A phenylalanine on a strand of the target, a NUDIX domain-containing protein from a Patescibacteria bacterium, meets the starting minibinder in two ways: its backbone pairs with the binder's, and its ring gathers hydrophobic binder side chains. All structures and outcomes here are model predictions, and none comes from an experiment.

Target: MRYRISCGVIPVHRDKNNTFRFLLVQGHGDFWGFPKGHKKKHETHQQTAERELLEETGISCDRYLKNTFFTERYRIHKKKGTDIIKKVLYLVGCTSDTQVTLQTTELKSYGWFTLTEARKKLIENRADMLQEVAHILKEDS

Starting binder, 74 residues: MTVEEVLRKFLRENGFGENEEKLVELFFKLMFEDFDEDKEHKKIEKEYNRLLPKEGRKKLKKEMKRNGMFFFGQ

Predicted complex (target, then binder):
């Protein structure tokens, strides 16, 4: 088994009604999640997260929540070769820019969803993660 | 506080100060480094778990959560 670090961003937008909306992306494997990619050795975690967000979606966030991150761990089964344990670190980024230019080689769909909508699309661990993000955002506002 | 600052404070306050530097090293390797071989990762994880037993790790997770650092998954 190999272990690999990825970094990503949970992008947040406050809409006209002061409702938080979260950018979700869907990979070609049909799972919904957040923009992320493999960490490069000479980047910081934030540098990787911001680069991958920009590459995959065209989004650059205006600010990031201070001293706040979320991690997830899951296994990727390989038909050939060694399975991979993926460890992903997510920052929470706030943006006023919601225009997405999707990197279609990596992703097939995206959306800006309310907490309720997003939780219906995400697997349980990611849905629970986003619930915690939402709690923090209410306290920060 | 950064994740390192939270971790160091936790270790000192909960009786793990003797092994602070080693535990910090092992924590960061397990959380933030790539591994090409499972054997290498398991060796580091075994030593980390020996120096910071299950109840200590459970308390650390709660302390991290209080400081904005959340760990999800298997």
């Amino acid at each position: 088994m190999r272990y690999r670090i990825s970094c990503g961003v949970i992008p947040v937008h406050r809409d006209k009604n002061n409702t938080f909306r979260f950018l979700l992306v869907q990979g070609h494997g049909d799972f919904w999640g957040f923009p992320k990619g493999h960490k490069k050795k000479h980047e910081t975690h934030q540098q990787t997260a911001e680069r991958e967000l920009l590459e995959e979606t065209g989004i650059s966030c205006d600010r990031y929540l201070k001293n706040t991150f979320f991690t997830e761990r899951y296994r990727i089964h390989k038909k050939k070769g060694t399975d991979i344990i993926k460890k992903v670190l997510y920052l929470v980024g706030c943006t006023s820019d919601t225009q997405v230019t999707l990197q279609t080689t990596e992703l097939k769909s995206y959306g800006w969803f309310t907490l309720t909508e997003a939780r219906k699309k995400l697997i349980e661990n990611r849905a629970d993660m986003l619930q915690e993000v939402a709690h923090i955002l209410k306290e920060d506002s | 506080m950064t994740v390192e600052e939270v971790l160091r404070k936790f270790l000192r306050e909960n009786g793990f100060g003797e092994n602070e530097e080693k535990l910090v090293e092992l924590f960061f390797k397990l959380m933030f480094e790539d591994f090409d071989e499972d054997k290498e990762h398991k060796k580091i994880e075994k030593e980390y778990n020996r120096l910071l037993p299950k109840e200590g790790r459970k308390k650390l997770k709660k302390e991290m959560k209080r400081n904005g650092m959340f760990f999800f998954g298997q």

That phenylalanine is target F69. Each mutant alters the parent sequence, meaning the best binder so far.

F70V changes a binder strand residue that pairs with the backbone of target F69 and T71 and rests against target F70, E132 and I136. The mutation is predicted to diminish binding and is dropped. Valine keeps the pairing and touches target F70, but seems too short to reach the helix bearing the other two.

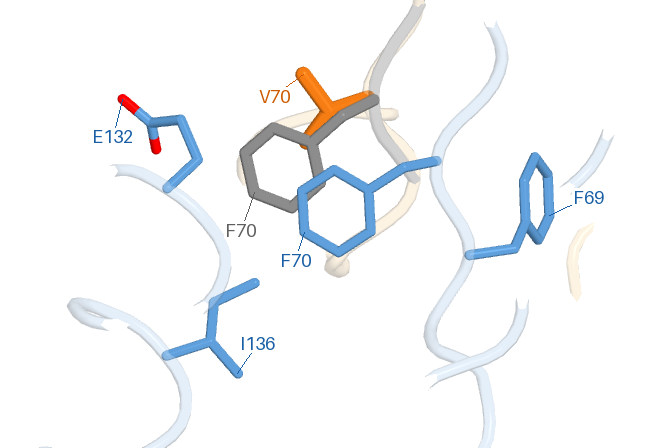
F70V, with the old side chain gray, the new one orange, and target F69, F70, E132 and I136 blue. The close-ups each come from a single predicted structure, whose polar contacts are dashed; only those that persist from model to model count as bonds in the text.

In the binder's third helix, H41Y replaces a histidine that lies against target Y3 and hydrogen-bonds to it. This is predicted to boost binding, and Y41 joins the parent sequence. Tyrosine stays against Y3 but hydrogen-bonds to target R73 instead, so its larger ring or longer reach may help.

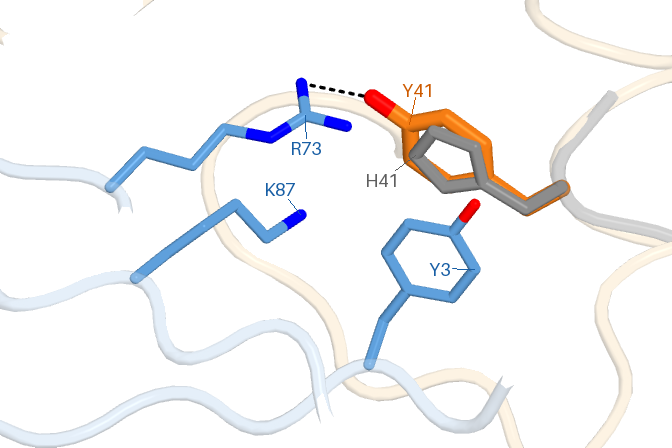
H41Y with target Y3, R73 and K87.

G68N adds a side chain to a loop residue that meets target F69 only through a backbone hydrogen bond. A boost in binding is predicted, and the mutation is kept. Asparagine preserves that bond and contacts target T68 and I136, probably filling space that glycine leaves empty.

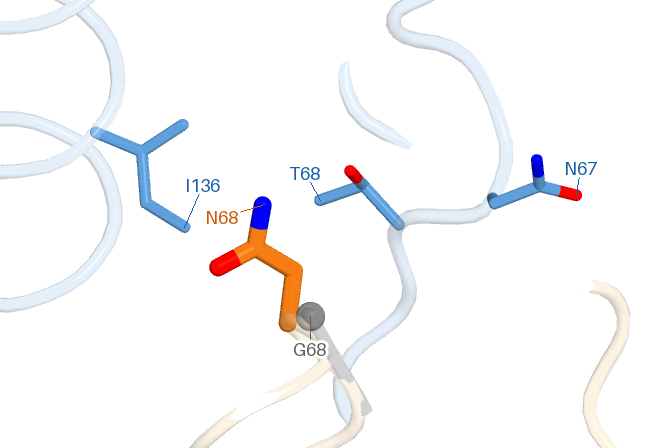
G68N with target N67, T68 and I136.

F70L revisits the ring that spans target F70, E132 and I136. Leucine is predicted to diminish binding, so phenylalanine stays. The mutant reaches target F70 and E132 but, like valine, misses I136, suggesting that this position needs the full ring.

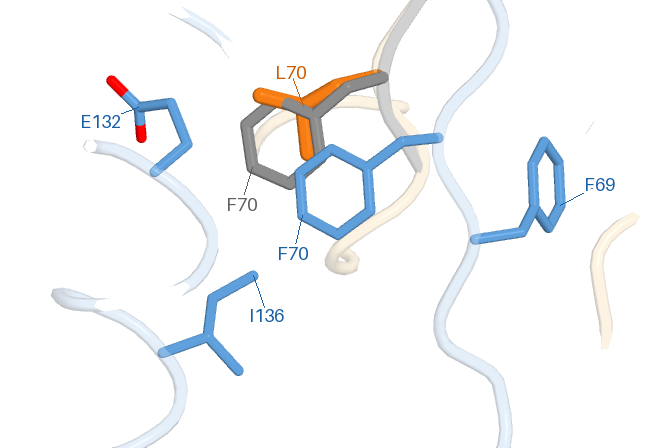
F70L with target F69, F70, E132 and I136.

M69F and F72Y come together on the binder strand, where M69 touches target N67 and F69, and F72 lies against target D128 and M129. The pair is predicted to boost binding, and both enter the parent sequence. Binder F69 adds target T68, binder Y72 adds target E72 and N125, and binder F32 now meets target F69. Broader packing is a plausible cause, though this mutant alone cannot divide the credit.

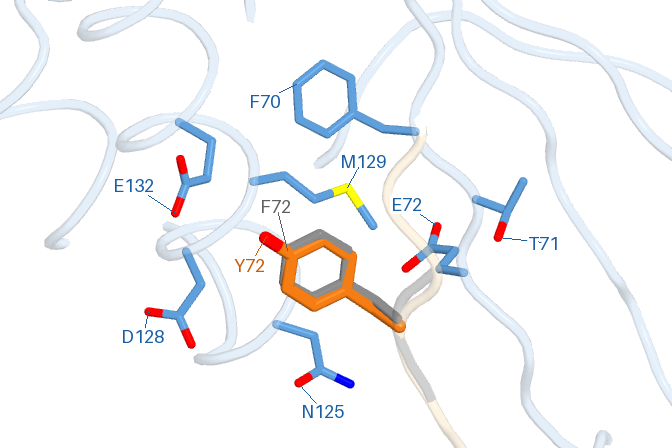
F72Y with target E72, N125, D128 and M129.

Y72F removes the hydroxyl from the tyrosine contacting target E72, N125, D128 and M129. Predicted binding is essentially unchanged, and Y72 remains. The E72 and N125 contacts vanish without evident cost, which points to M69F as the source of the preceding gain.

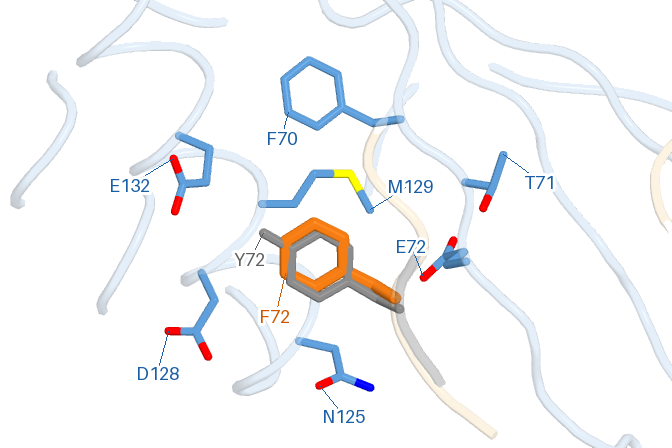
Y72F with target E72, N125, D128 and M129.

N68H exchanges the asparagine beside target T68 and I136. It is predicted to leave binding much the same and is not adopted. Histidine makes the same contacts, so occupying this space may matter more than which of the two does it.

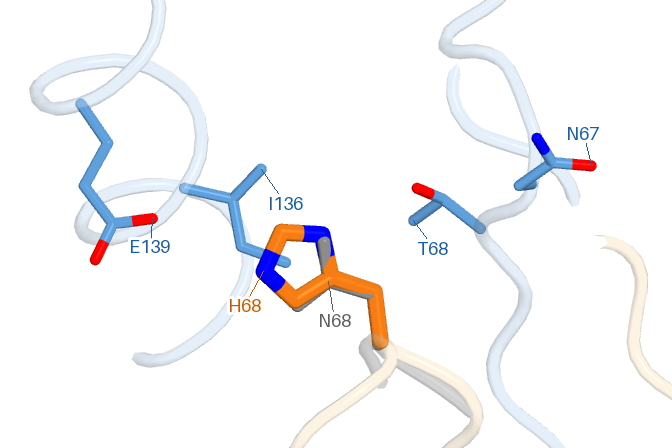
N68H with target N67, T68, I136 and E139.

Another mutant combines M31Q, at a helix residue grazing target I5 and K87, with Y72F, at the tyrosine against target E72, N125, D128 and M129. Predicted binding holds steady, and neither is kept. Glutamine remains peripheral, while phenylalanine again sheds the apparently dispensable E72 and N125 contacts.

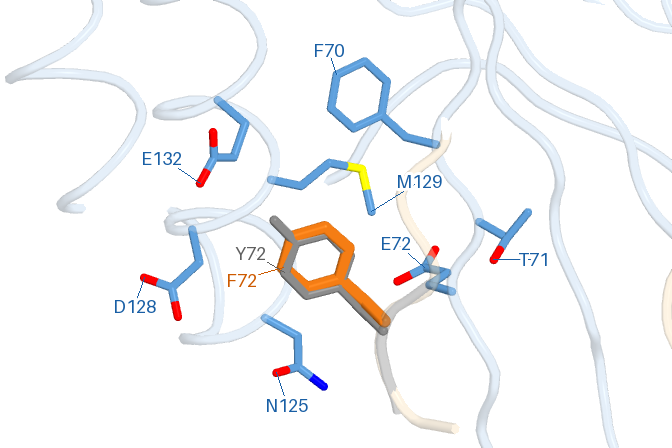
Y72F in the double mutant, with target E72, N125, D128 and M129.

L30Y and Q74A alter a leucine whose backbone hydrogen-bonds to target K87 and a terminal glutamine leaning on target R73. Together they are predicted neither to boost nor to diminish binding, so the parent sequence stands. The K87 bond survives, alanine bonds to R73 through its backbone, and binder F32 loses target H45. Backbone contacts probably tolerate varied side chains here.

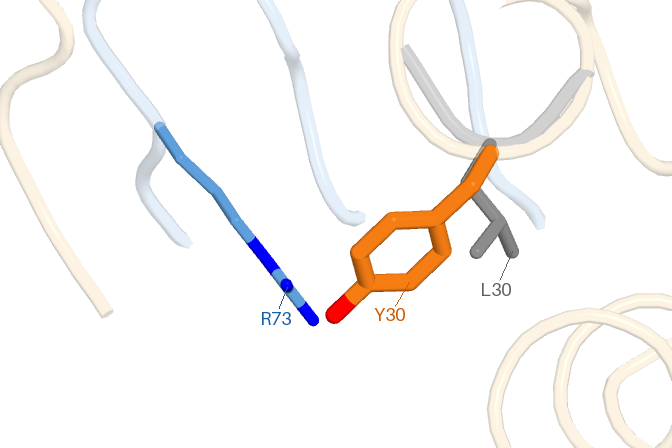
L30Y, with target R73 drawn.

E33V replaces a loop glutamate that only brushes target I5. No real change in binding is predicted, and E33 stays. Valine is just as marginal a contact, which likely explains the indifference to charge.

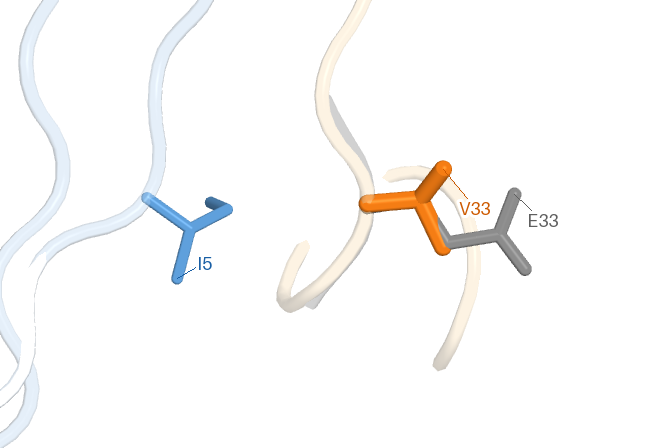
E33V with target I5.

F35M changes a loop residue that meets target Y3 with both backbone and side chain, and whose backbone also bonds to target R4. Predicted binding is level with the parent sequence, which is retained. Methionine loses the R4 bond but keeps both Y3 interactions, apparently an adequate substitute, while the backbone of binder F32 gains a bond to target H45.

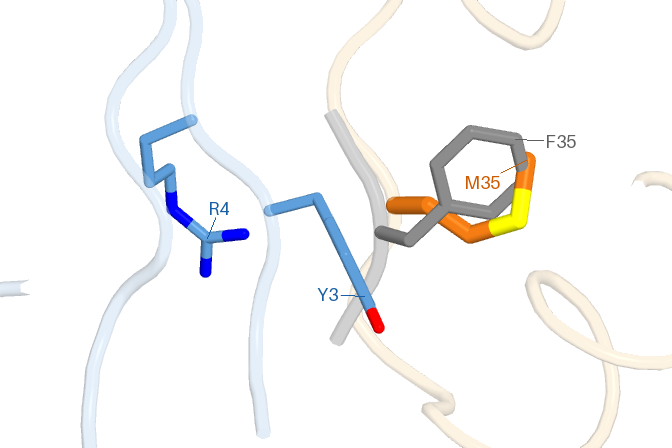
F35M with target Y3 and R4.

F32L shrinks a helix side chain nestled among target H45, F69 and L89. The mutant is predicted to bind about equally well and is set aside. Leucine keeps only H45, but binder M31 now reaches target F69, perhaps compensating.

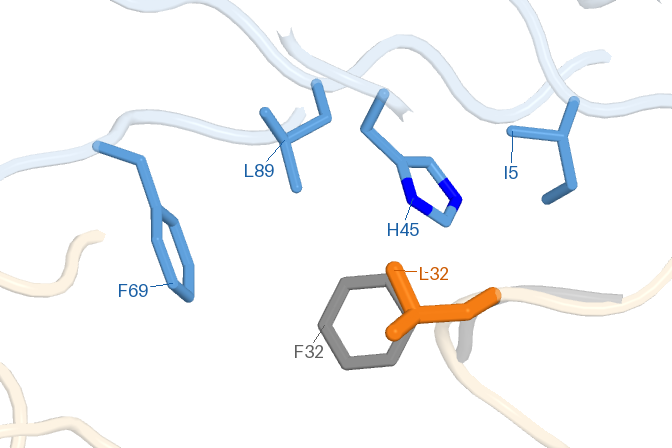
F32L with target I5, H45, F69 and L89.

M31F puts a ring where methionine skims target I5 and K87. Predicted binding hardly differs, so M31 remains. Binder F32 and E33 gain backbone bonds to target H45 and K87 respectively, but the ring itself stays at the fringe, seemingly with little to bury.

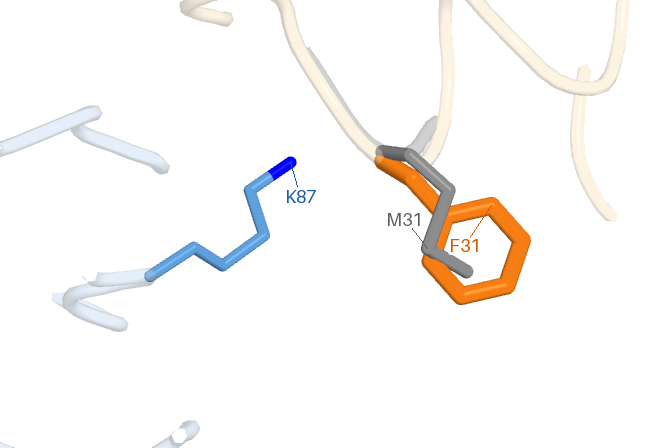
M31F with target K87.

Q74W enlarges the terminal residue resting on target R73. The predicted effect on binding is neutral, and glutamine is retained. Tryptophan contacts target R73 and K87 and hydrogen-bonds to target T71; the contacts do not explain why this brings no gain.

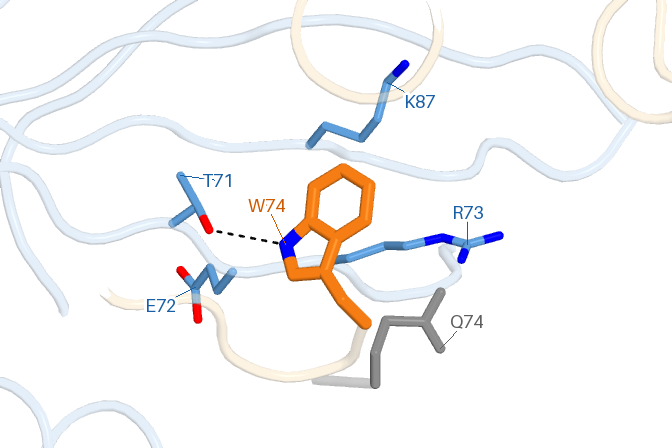
Q74W with target T71, E72, R73 and K87.

L30I reshapes the leucine whose backbone bonds to target K87. Binding is expected to stay about the same, and the mutation is not carried forward. The bond persists, presumably because it does not involve the binder's side chain.

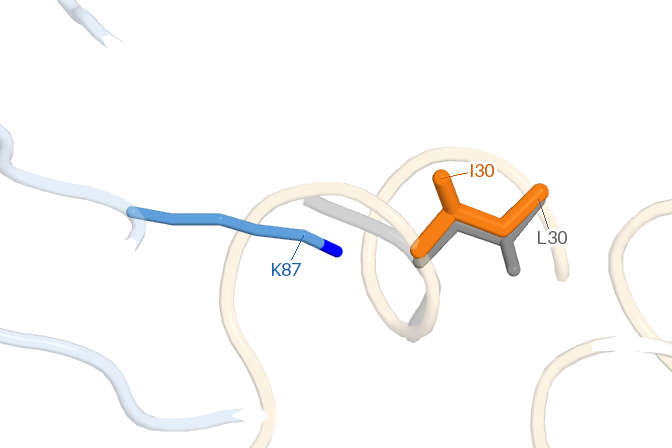
L30I with target K87.

D38E and F69K arrive together. Binder D38 pairs with and lies against target M1 and hydrogen-bonds to target Y3, while binder F69 covers target N67, T68 and F69. This mutant is predicted to diminish binding greatly and is discarded. Glutamate loses the Y3 bond. Lysine still touches target F69 but trades its other packing for a bond to the backbone of target N67, and binder F32 parts from target F69. A charge disrupting the aromatic cluster is a plausible cause, but either mutation could contribute.

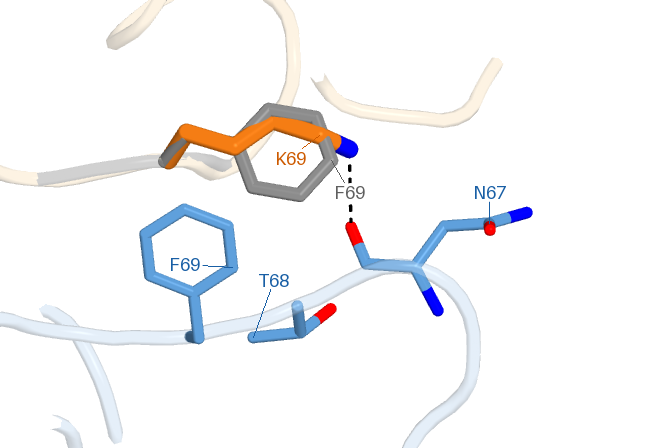
Binder F69K with target N67, T68 and F69.

D36I replaces a loop aspartate that forms a salt bridge with target R4. The prediction is diminished binding, so D36 stays. Isoleucine merely grazes target M1 and R2, and binder F35 loses its backbone bond to target R4. Since F35M sheds that same bond harmlessly, the missing charge pair is the likelier cause.

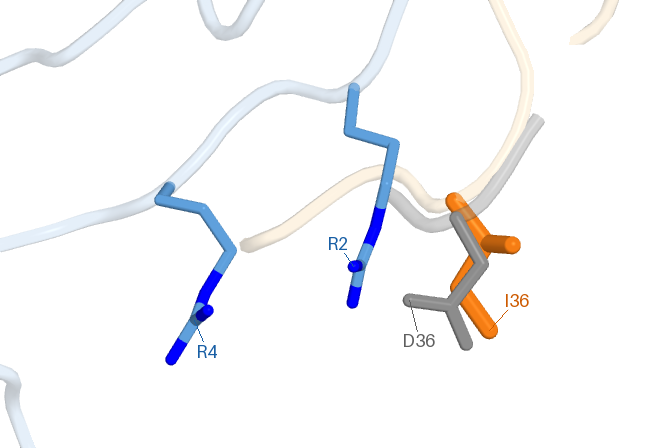
D36I with target R2 and R4.

G73E gives a charged side chain to a glycine scarcely in contact with target R73 and N125. Predicted binding is comparable, and the parent sequence stands. Glutamate lies along R73 and bonds through its backbone to N125, while binder Q74 pairs with the R73 backbone. The cost of ordering a flexible tail may offset these additions.

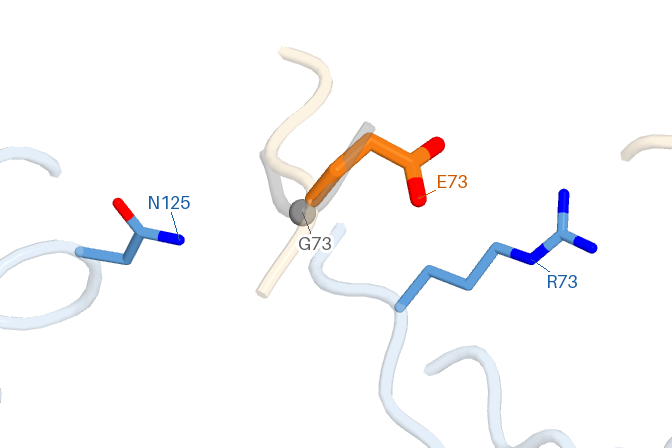
G73E with target R73 and N125.

The best design carries H41Y, G68N, M69F and F72Y. Together they are predicted to boost binding greatly over the start, and the interface is modelled with confidence.

Final binder: MTVEEVLRKFLRENGFGENEEKLVELFFKLMFEDFDEDKEYKKIEKEYNRLLPKEGRKKLKKEMKRNNFFFYGQ

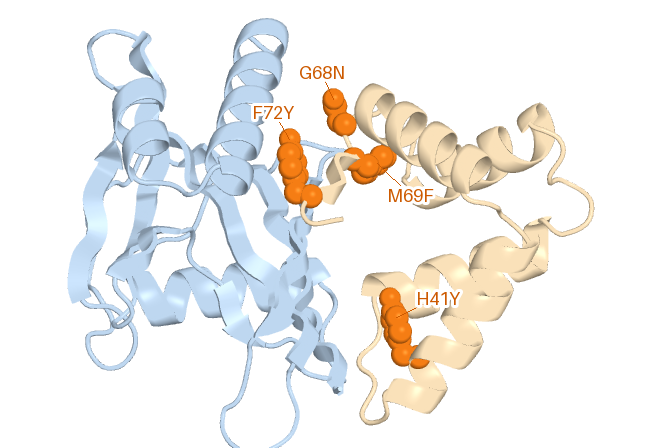
The final complex, with the target pale blue, the binder pale orange, and side chains that differ from the start as orange spheres.

The predictions favor a binder whose residues 68 to 72 pair with the backbone of target F69, T71 and R73. Along that stretch they prefer asparagine or histidine over glycine at 68, phenylalanine at 69 beside target F69, and phenylalanine at 70 to reach target I136, with either phenylalanine or tyrosine at 72. Near the target's N-terminus, they favor binder Y41 against target Y3 and binder D36 opposite target R4.

Binder positions 30 to 33, 35, 73 and 74 accept the substitutions tried without predicted gain, even when contacts are added. The changes to avoid are a smaller aliphatic residue at 70, a hydrophobic replacement for the aspartate at 36, and lysine at 69 combined with glutamate at 38.